# Side-chain replacements in a nanobody directed at an HTH crp-type protein

## The starting interface

The target is an HTH crp-type domain-containing protein from Lachnospiraceae, possibly a single domain of it. All structures and binding outcomes here are computed, and no affinity measurement supports them.

Target sequence: MIEEKELDLFLTDNYKVLSLMNKPCYLVGGTYTSITQKEIADALGFNIMKANSIIKRLIEMGYVHAIEKHRGRYIVTEKAKAIIEKIER

Starting nanobody (VHH): QVQLVESGGGLVQAGGSLRLSCAASGFTVSDNGLAWYRQAPGKEREWVAAIQSLGNLTKYADSVKGRFTISRDNAKNTVYLQMNSLKPEDTAVYYCYVNIGRKYWGQGTQVTVSA

Residues are numbered sequentially along each chain, without an antibody numbering scheme. The binder sits against the target's N-terminal helices. In CDR1, the backbones of D31 and G33 hydrogen-bond to target K16 and L11, while A35 rests on L11. Framework residues Y37 and W47 cover target L7, and W47 also meets I2.

In CDR2, A50, Q52, L57 and K59 surround target F10, S53 and L54 meet target K16, and K59 reaches the target's C-terminus. In CDR3, Y97, N99 and K103 contact target E4, D8, L11 and T12.

A script chooses the binder replacements, and each round is built on and compared with the running best.

## The loops around target D8 and L11

Round 1 changes D to H at position 31 and Y to F at position 97, and computed binding holds steady. Position 31 bonds to target K16 through its backbone, which histidine preserves. F97 still lies against target L11 but lacks the hydroxyl that bonded to D8, suggesting that this bond is dispensable. The starting design remains the running best.

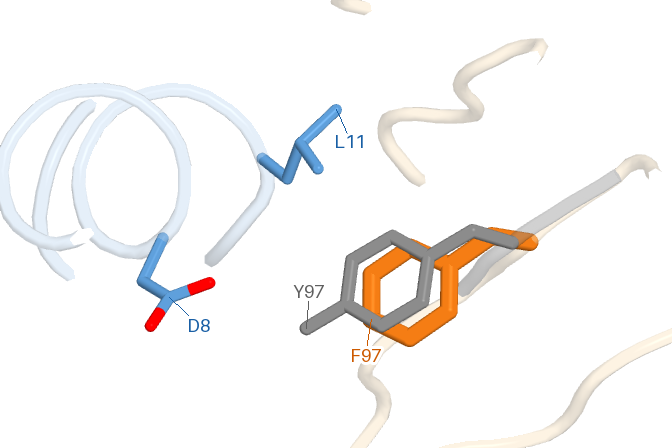
Y to F at position 97 near target D8 and L11, with the old side chain gray, the new one orange and target residues blue. Dashes in these pictures mark polar contacts in a single prediction; the description keeps to bonds found in a majority of the models.

Round 2, G to D at position 33 with K to R at position 103, is predicted to diminish binding sharply. The variant has no reliable placement, so its contacts cannot be read. Arginine keeps the charge that paired with target E4 and D8, whereas aspartate adds an acid near target D13. Repulsion is plausible, but neither replacement is isolated, and both are dropped.

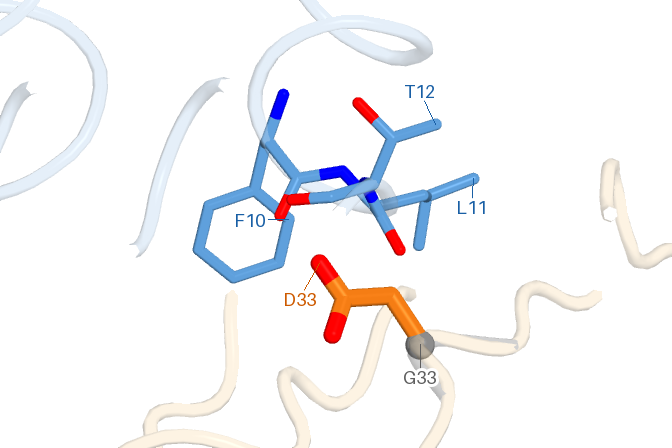
G to D at position 33, overlaid on the earlier pose, with target F10, L11 and T12.

In round 3, L to S at position 54 and K to E at position 103 leave computed binding about level. Neither new residue keeps a stable contact, so packing on target K16 and the salt bridges to E4 and D8 disappear. New contacts from binder L57 and K59 to the target's C-terminus may compensate. The pair is not kept.

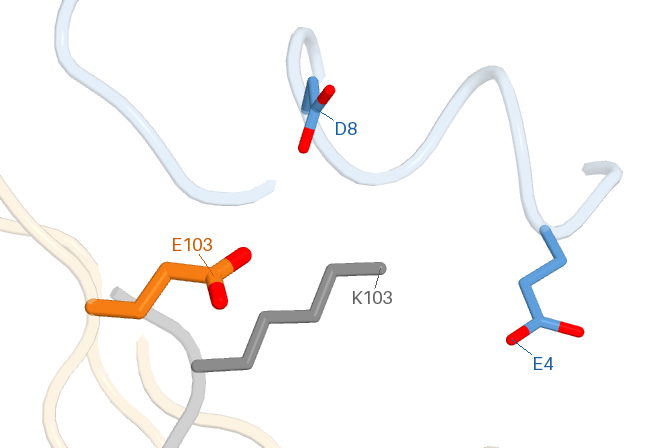
K to E at position 103, with target E4 and D8.

Round 4 changes N to R at position 99, with little effect on computed binding. R99 still lies against target T12 and forms a salt bridge with D8, but binder K103 loses its own bridge to that acid. One charge pair appears simply to replace another, and N99 stays.

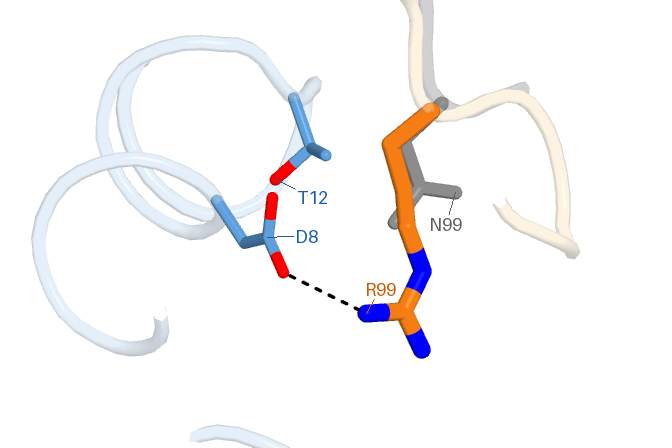
N to R at position 99, with target D8 and T12.

Round 5, I to L at position 51, is predicted to boost binding. Both isomers only graze target F10 and L11, so the contacts do not explain the gain. A subtle adjustment of packing beneath CDR2 is possible. L51 enters the running best.

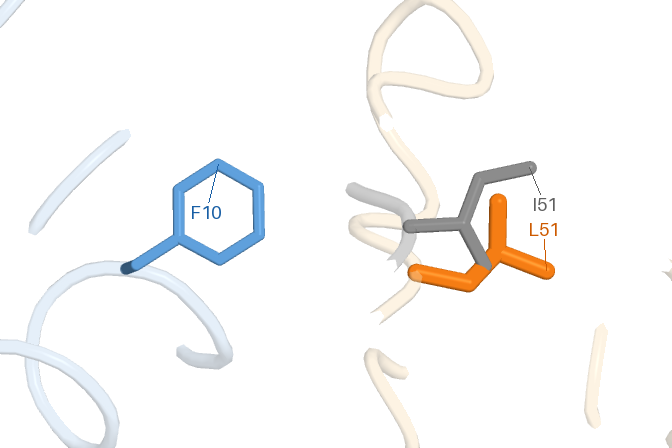
I to L at position 51, with target F10.

With Y to H at position 97 in round 6, computed binding is essentially unchanged. The smaller ring gives up the hydrogen bond to target D8 and only brushes L11. As in round 1, the tyrosine seems to contribute little that is essential. The replacement is not retained.

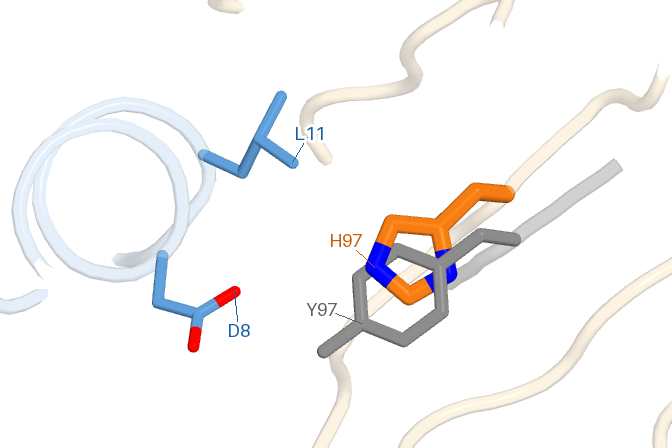
Y to H at position 97, with target D8 and L11.

Round 7 combines G to Y at position 33 with L to M at position 51, and computed binding goes down steeply. No dependable pose emerges. A rigid ring may crowd the spot where glycine approached target L11, or methionine may disturb CDR2. Both are discarded.

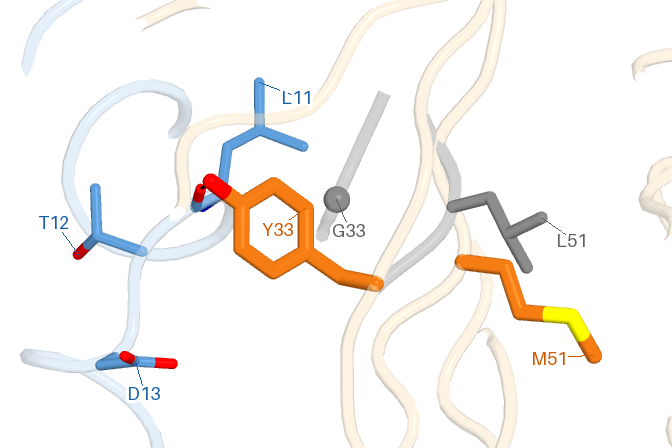
G to Y at position 33 and L to M at position 51, with target L11, T12 and D13.

## CDR2 and its neighbors, from target K16 to I87

Round 8 changes L to F at position 54 and K to Y at position 59, and computed binding goes up. Where leucine met only target K16, F54 also reaches L20 and L44, a hydrophobic patch suited to a broad ring. Y59 keeps the packing on target I2, F10 and I87, and hydrogen-bonds to the backbone of I2 instead of I87 and R89. Binder S53 loses its bond to K16. Wider nonpolar coverage may explain the gain, though credit cannot be divided. Both replacements are carried forward.

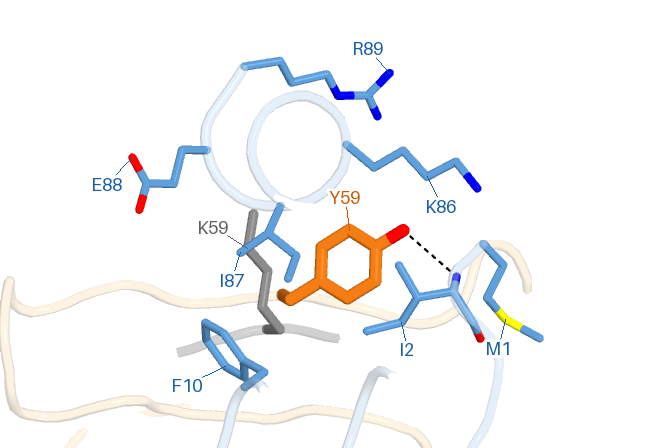
K to Y at position 59, with target I2, F10, I87, R89 and neighbors.

In round 9, F to K at position 54 with K to H at position 103 is predicted to diminish binding greatly. The model cannot place this variant with confidence. Lysine would put a positive charge beside target K16 and the hydrophobic patch, while histidine would probably forfeit the salt bridge to D8. Round 3 makes the former the likelier problem, without proving it. Neither is kept.

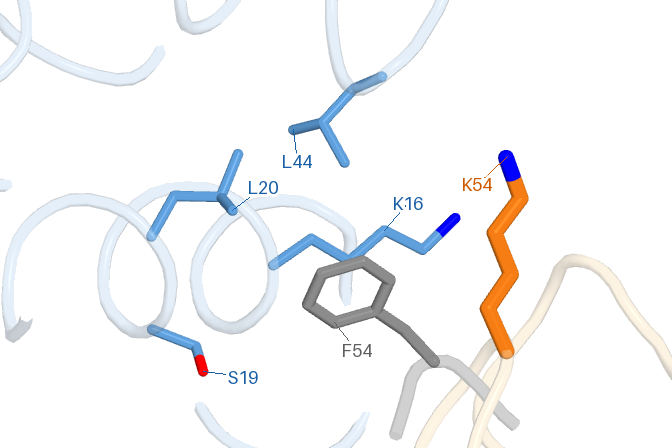
F to K at position 54, overlaid on the earlier pose, with target K16, S19, L20 and L44.

Round 10 changes L to E at position 57 and Y to F at position 59. Computed binding goes down by a wide margin, and the pose becomes uncertain. L57 lay against target F10, Y15 and E88, a largely nonpolar site with an acidic edge that probably suits glutamate poorly. F59 also lacks the hydroxyl for bonding to target I2. The running best stands.

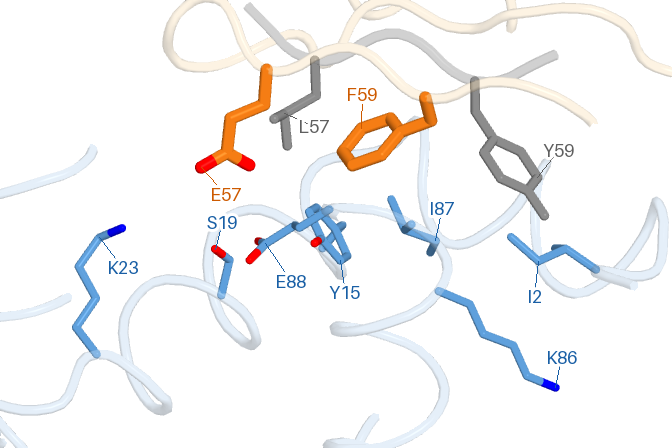
Y to F at position 59 and L to E at position 57, with target I2, Y15, I87, E88 and neighbors.

Round 11 pairs G to N at position 33 with Y to I at position 59, and computed binding goes down. N33 bonds to the backbone of target F10 and L11, while I59 keeps the nonpolar contacts but loses the bond to I2. Binder S53 regains its bond to K16, but Q52 and Y97 lose theirs to T12 and D8. The new bonds apparently do not repay the rearrangement, and the pair is dropped.

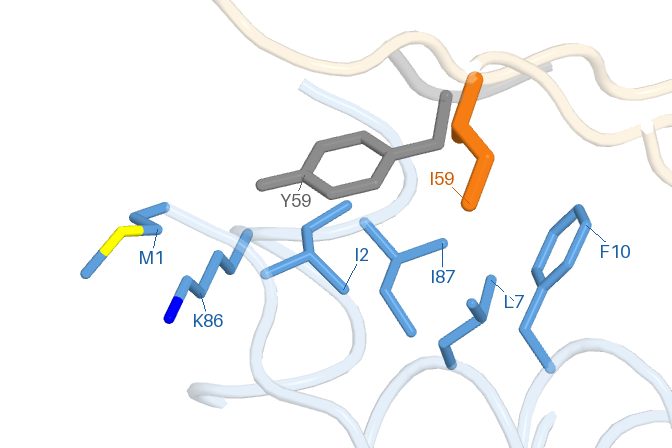
Y to I at position 59, with target I2, L7, F10, I87 and neighbors.

For round 12, F to I at position 54 and Y to K at position 59, computed binding goes down markedly. I54 touches target K16 but no longer L20 or L44. K59 recovers its C-terminal hydrogen bonds, yet binder A35 loses contact with L11 and L57 with E88. Uncovering the hydrophobic patch may contribute, since this largely reverses round 8. F54 and Y59 stay.

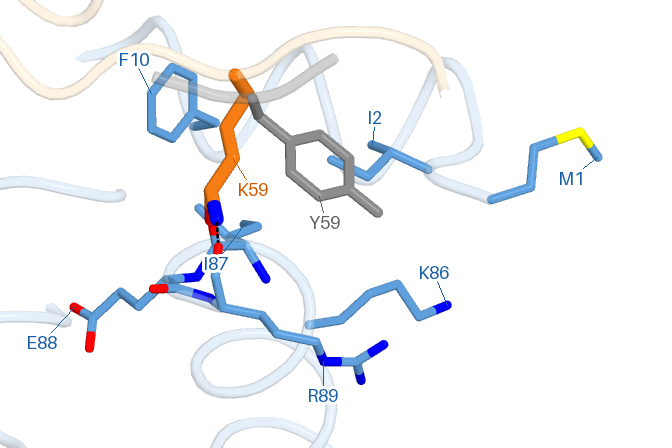
Y to K at position 59, with target I2, F10, I87, E88, R89 and neighbors.

## CDR1 and the surrounding interface

Round 13, L to R at position 34, is predicted to diminish binding severely. Either residue scarcely reaches target L11, so the contacts offer no explanation. This position usually faces the nanobody core, where a charge could unsettle CDR1. L34 stays.

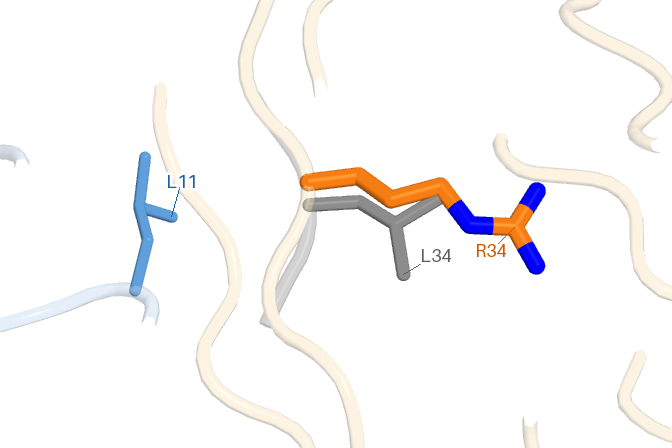
L to R at position 34, with target L11.

Round 14 changes G to L at position 33 and F to Y at position 54, and computed binding goes down sharply. No trustworthy pose is found. Branched leucine may fit badly beside target L11, or the added hydroxyl may be unwelcome near L44. The causes cannot be separated, and neither replacement is kept.

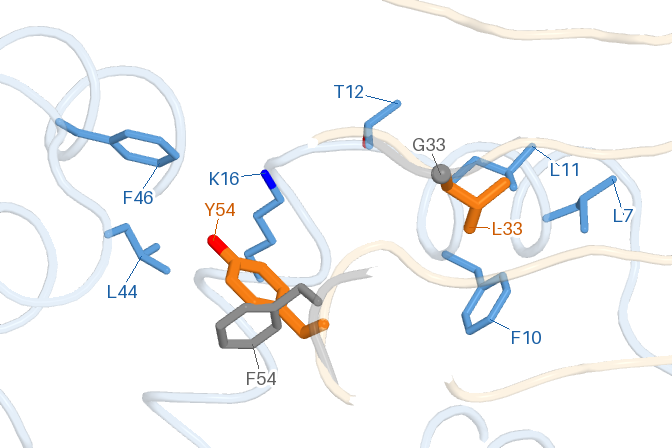
F to Y at position 54 and G to L at position 33, overlaid on the earlier pose, with target L11, K16, L44 and neighbors.

In round 15, L to V at position 34 and K to V at position 103 are predicted to diminish binding. V34 remains marginal to the interface, and V103 cannot pair with target D8. Binder Q52 and F54 gain contact with Y15, but Y37 leaves L7 and Y59 leaves I87. Because round 3 tolerates losing the salt bridge, poorer core packing at position 34 is a reasonable suspect. Both are dropped.

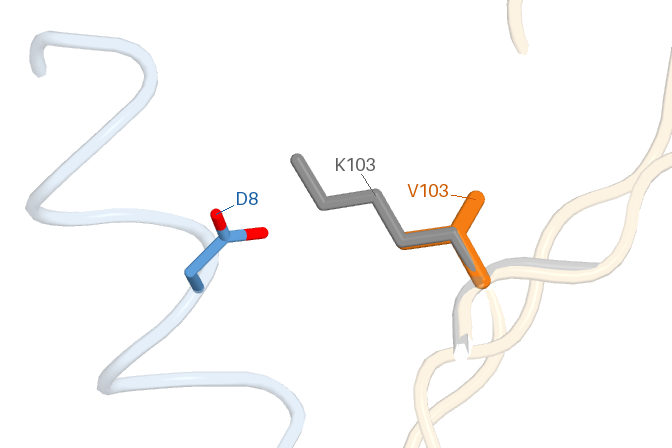
K to V at position 103, with target D8.

Round 16, Y to N at position 59 with Y to R at position 97, barely moves computed binding. N59 bonds to the backbone of target I87 but gives up packing on it and on F10. R97 forms salt bridges with target E4 and D8, while binder G33 loses its backbone bond to L11. Gains and losses seem to cancel, and the running best is unchanged.

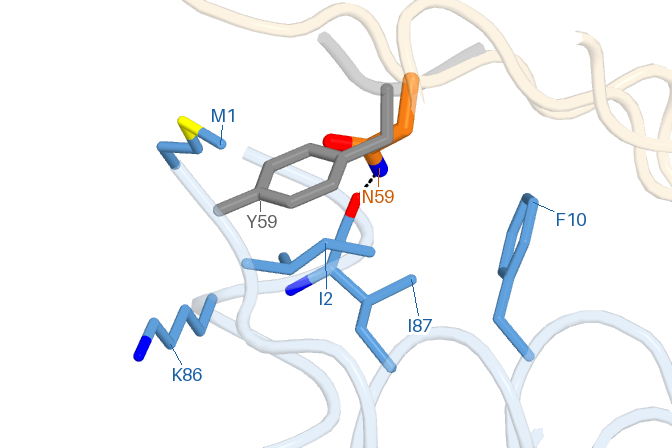
Y to N at position 59, with target I2, F10, I87 and neighbors.

Round 17 changes G to Q at position 33 and Y to L at position 59, and computed binding goes up substantially. Q33 trades the backbone bond for packing on target L11 and T12 and a hydrogen bond to D13. Its unbranched chain and neutral amide may provide a reach and fit that the other residues tried here lack. L59 releases target I2 but still covers F10 and I87. Binder S53 bonds to K16 again, and F54 extends to S19. The gain belongs to the pair, and both are kept.

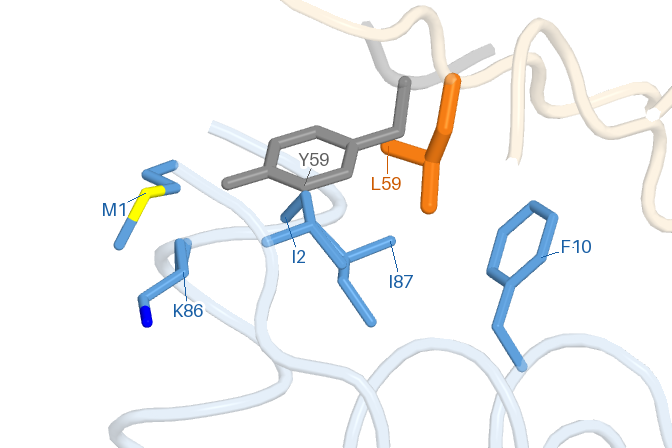
Y to L at position 59, with target I2, F10, I87 and neighbors.

## The resulting interface

The best design overall carries Q33, L51, F54 and L59. Its predicted binding is far above that of the start, and its interface is modelled with confidence.

Final sequence: QVQLVESGGGLVQAGGSLRLSCAASGFTVSDNQLAWYRQAPGKEREWVAALQSFGNLTLYADSVKGRFTISRDNAKNTVYLQMNSLKPEDTAVYYCYVNIGRKYWGQGTQVTVSA

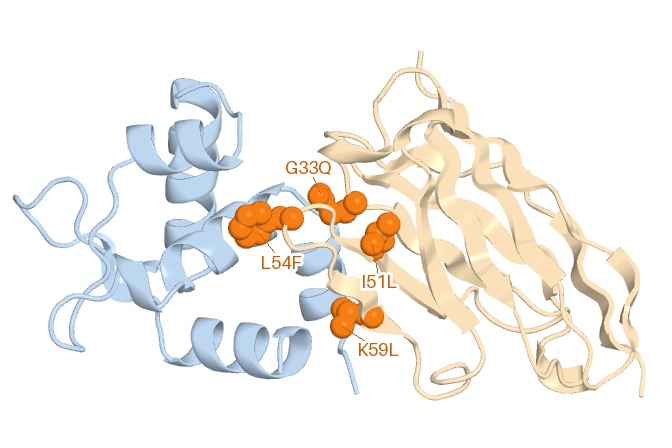
The whole final complex, with the target pale blue, the binder pale orange and side chains that differ from the start as orange spheres.

The predictions favor nonpolar cover for target F10 from binder A50, L57 and L59, with A35 on target L11 and W47 on I2 and L7. They favor phenylalanine at position 54, spanning target K16, S19, L20, K23 and L44. Neutral polar groups supply hydrogen bonds: Q33 to target D13, Q52 to the backbone of F10 and T12, and S53 to K16. Leucine is preferred at positions 34 and 51, probably for structural support.

Extra salt bridges from CDR3 to target E4 and D8 bring no evident predicted benefit. The clearest thing to avoid is arginine at position 34. Variants with D, Y, N or L at position 33, K, I or Y at position 54, or E at position 57 also lose computed binding, although each is tested only alongside another replacement.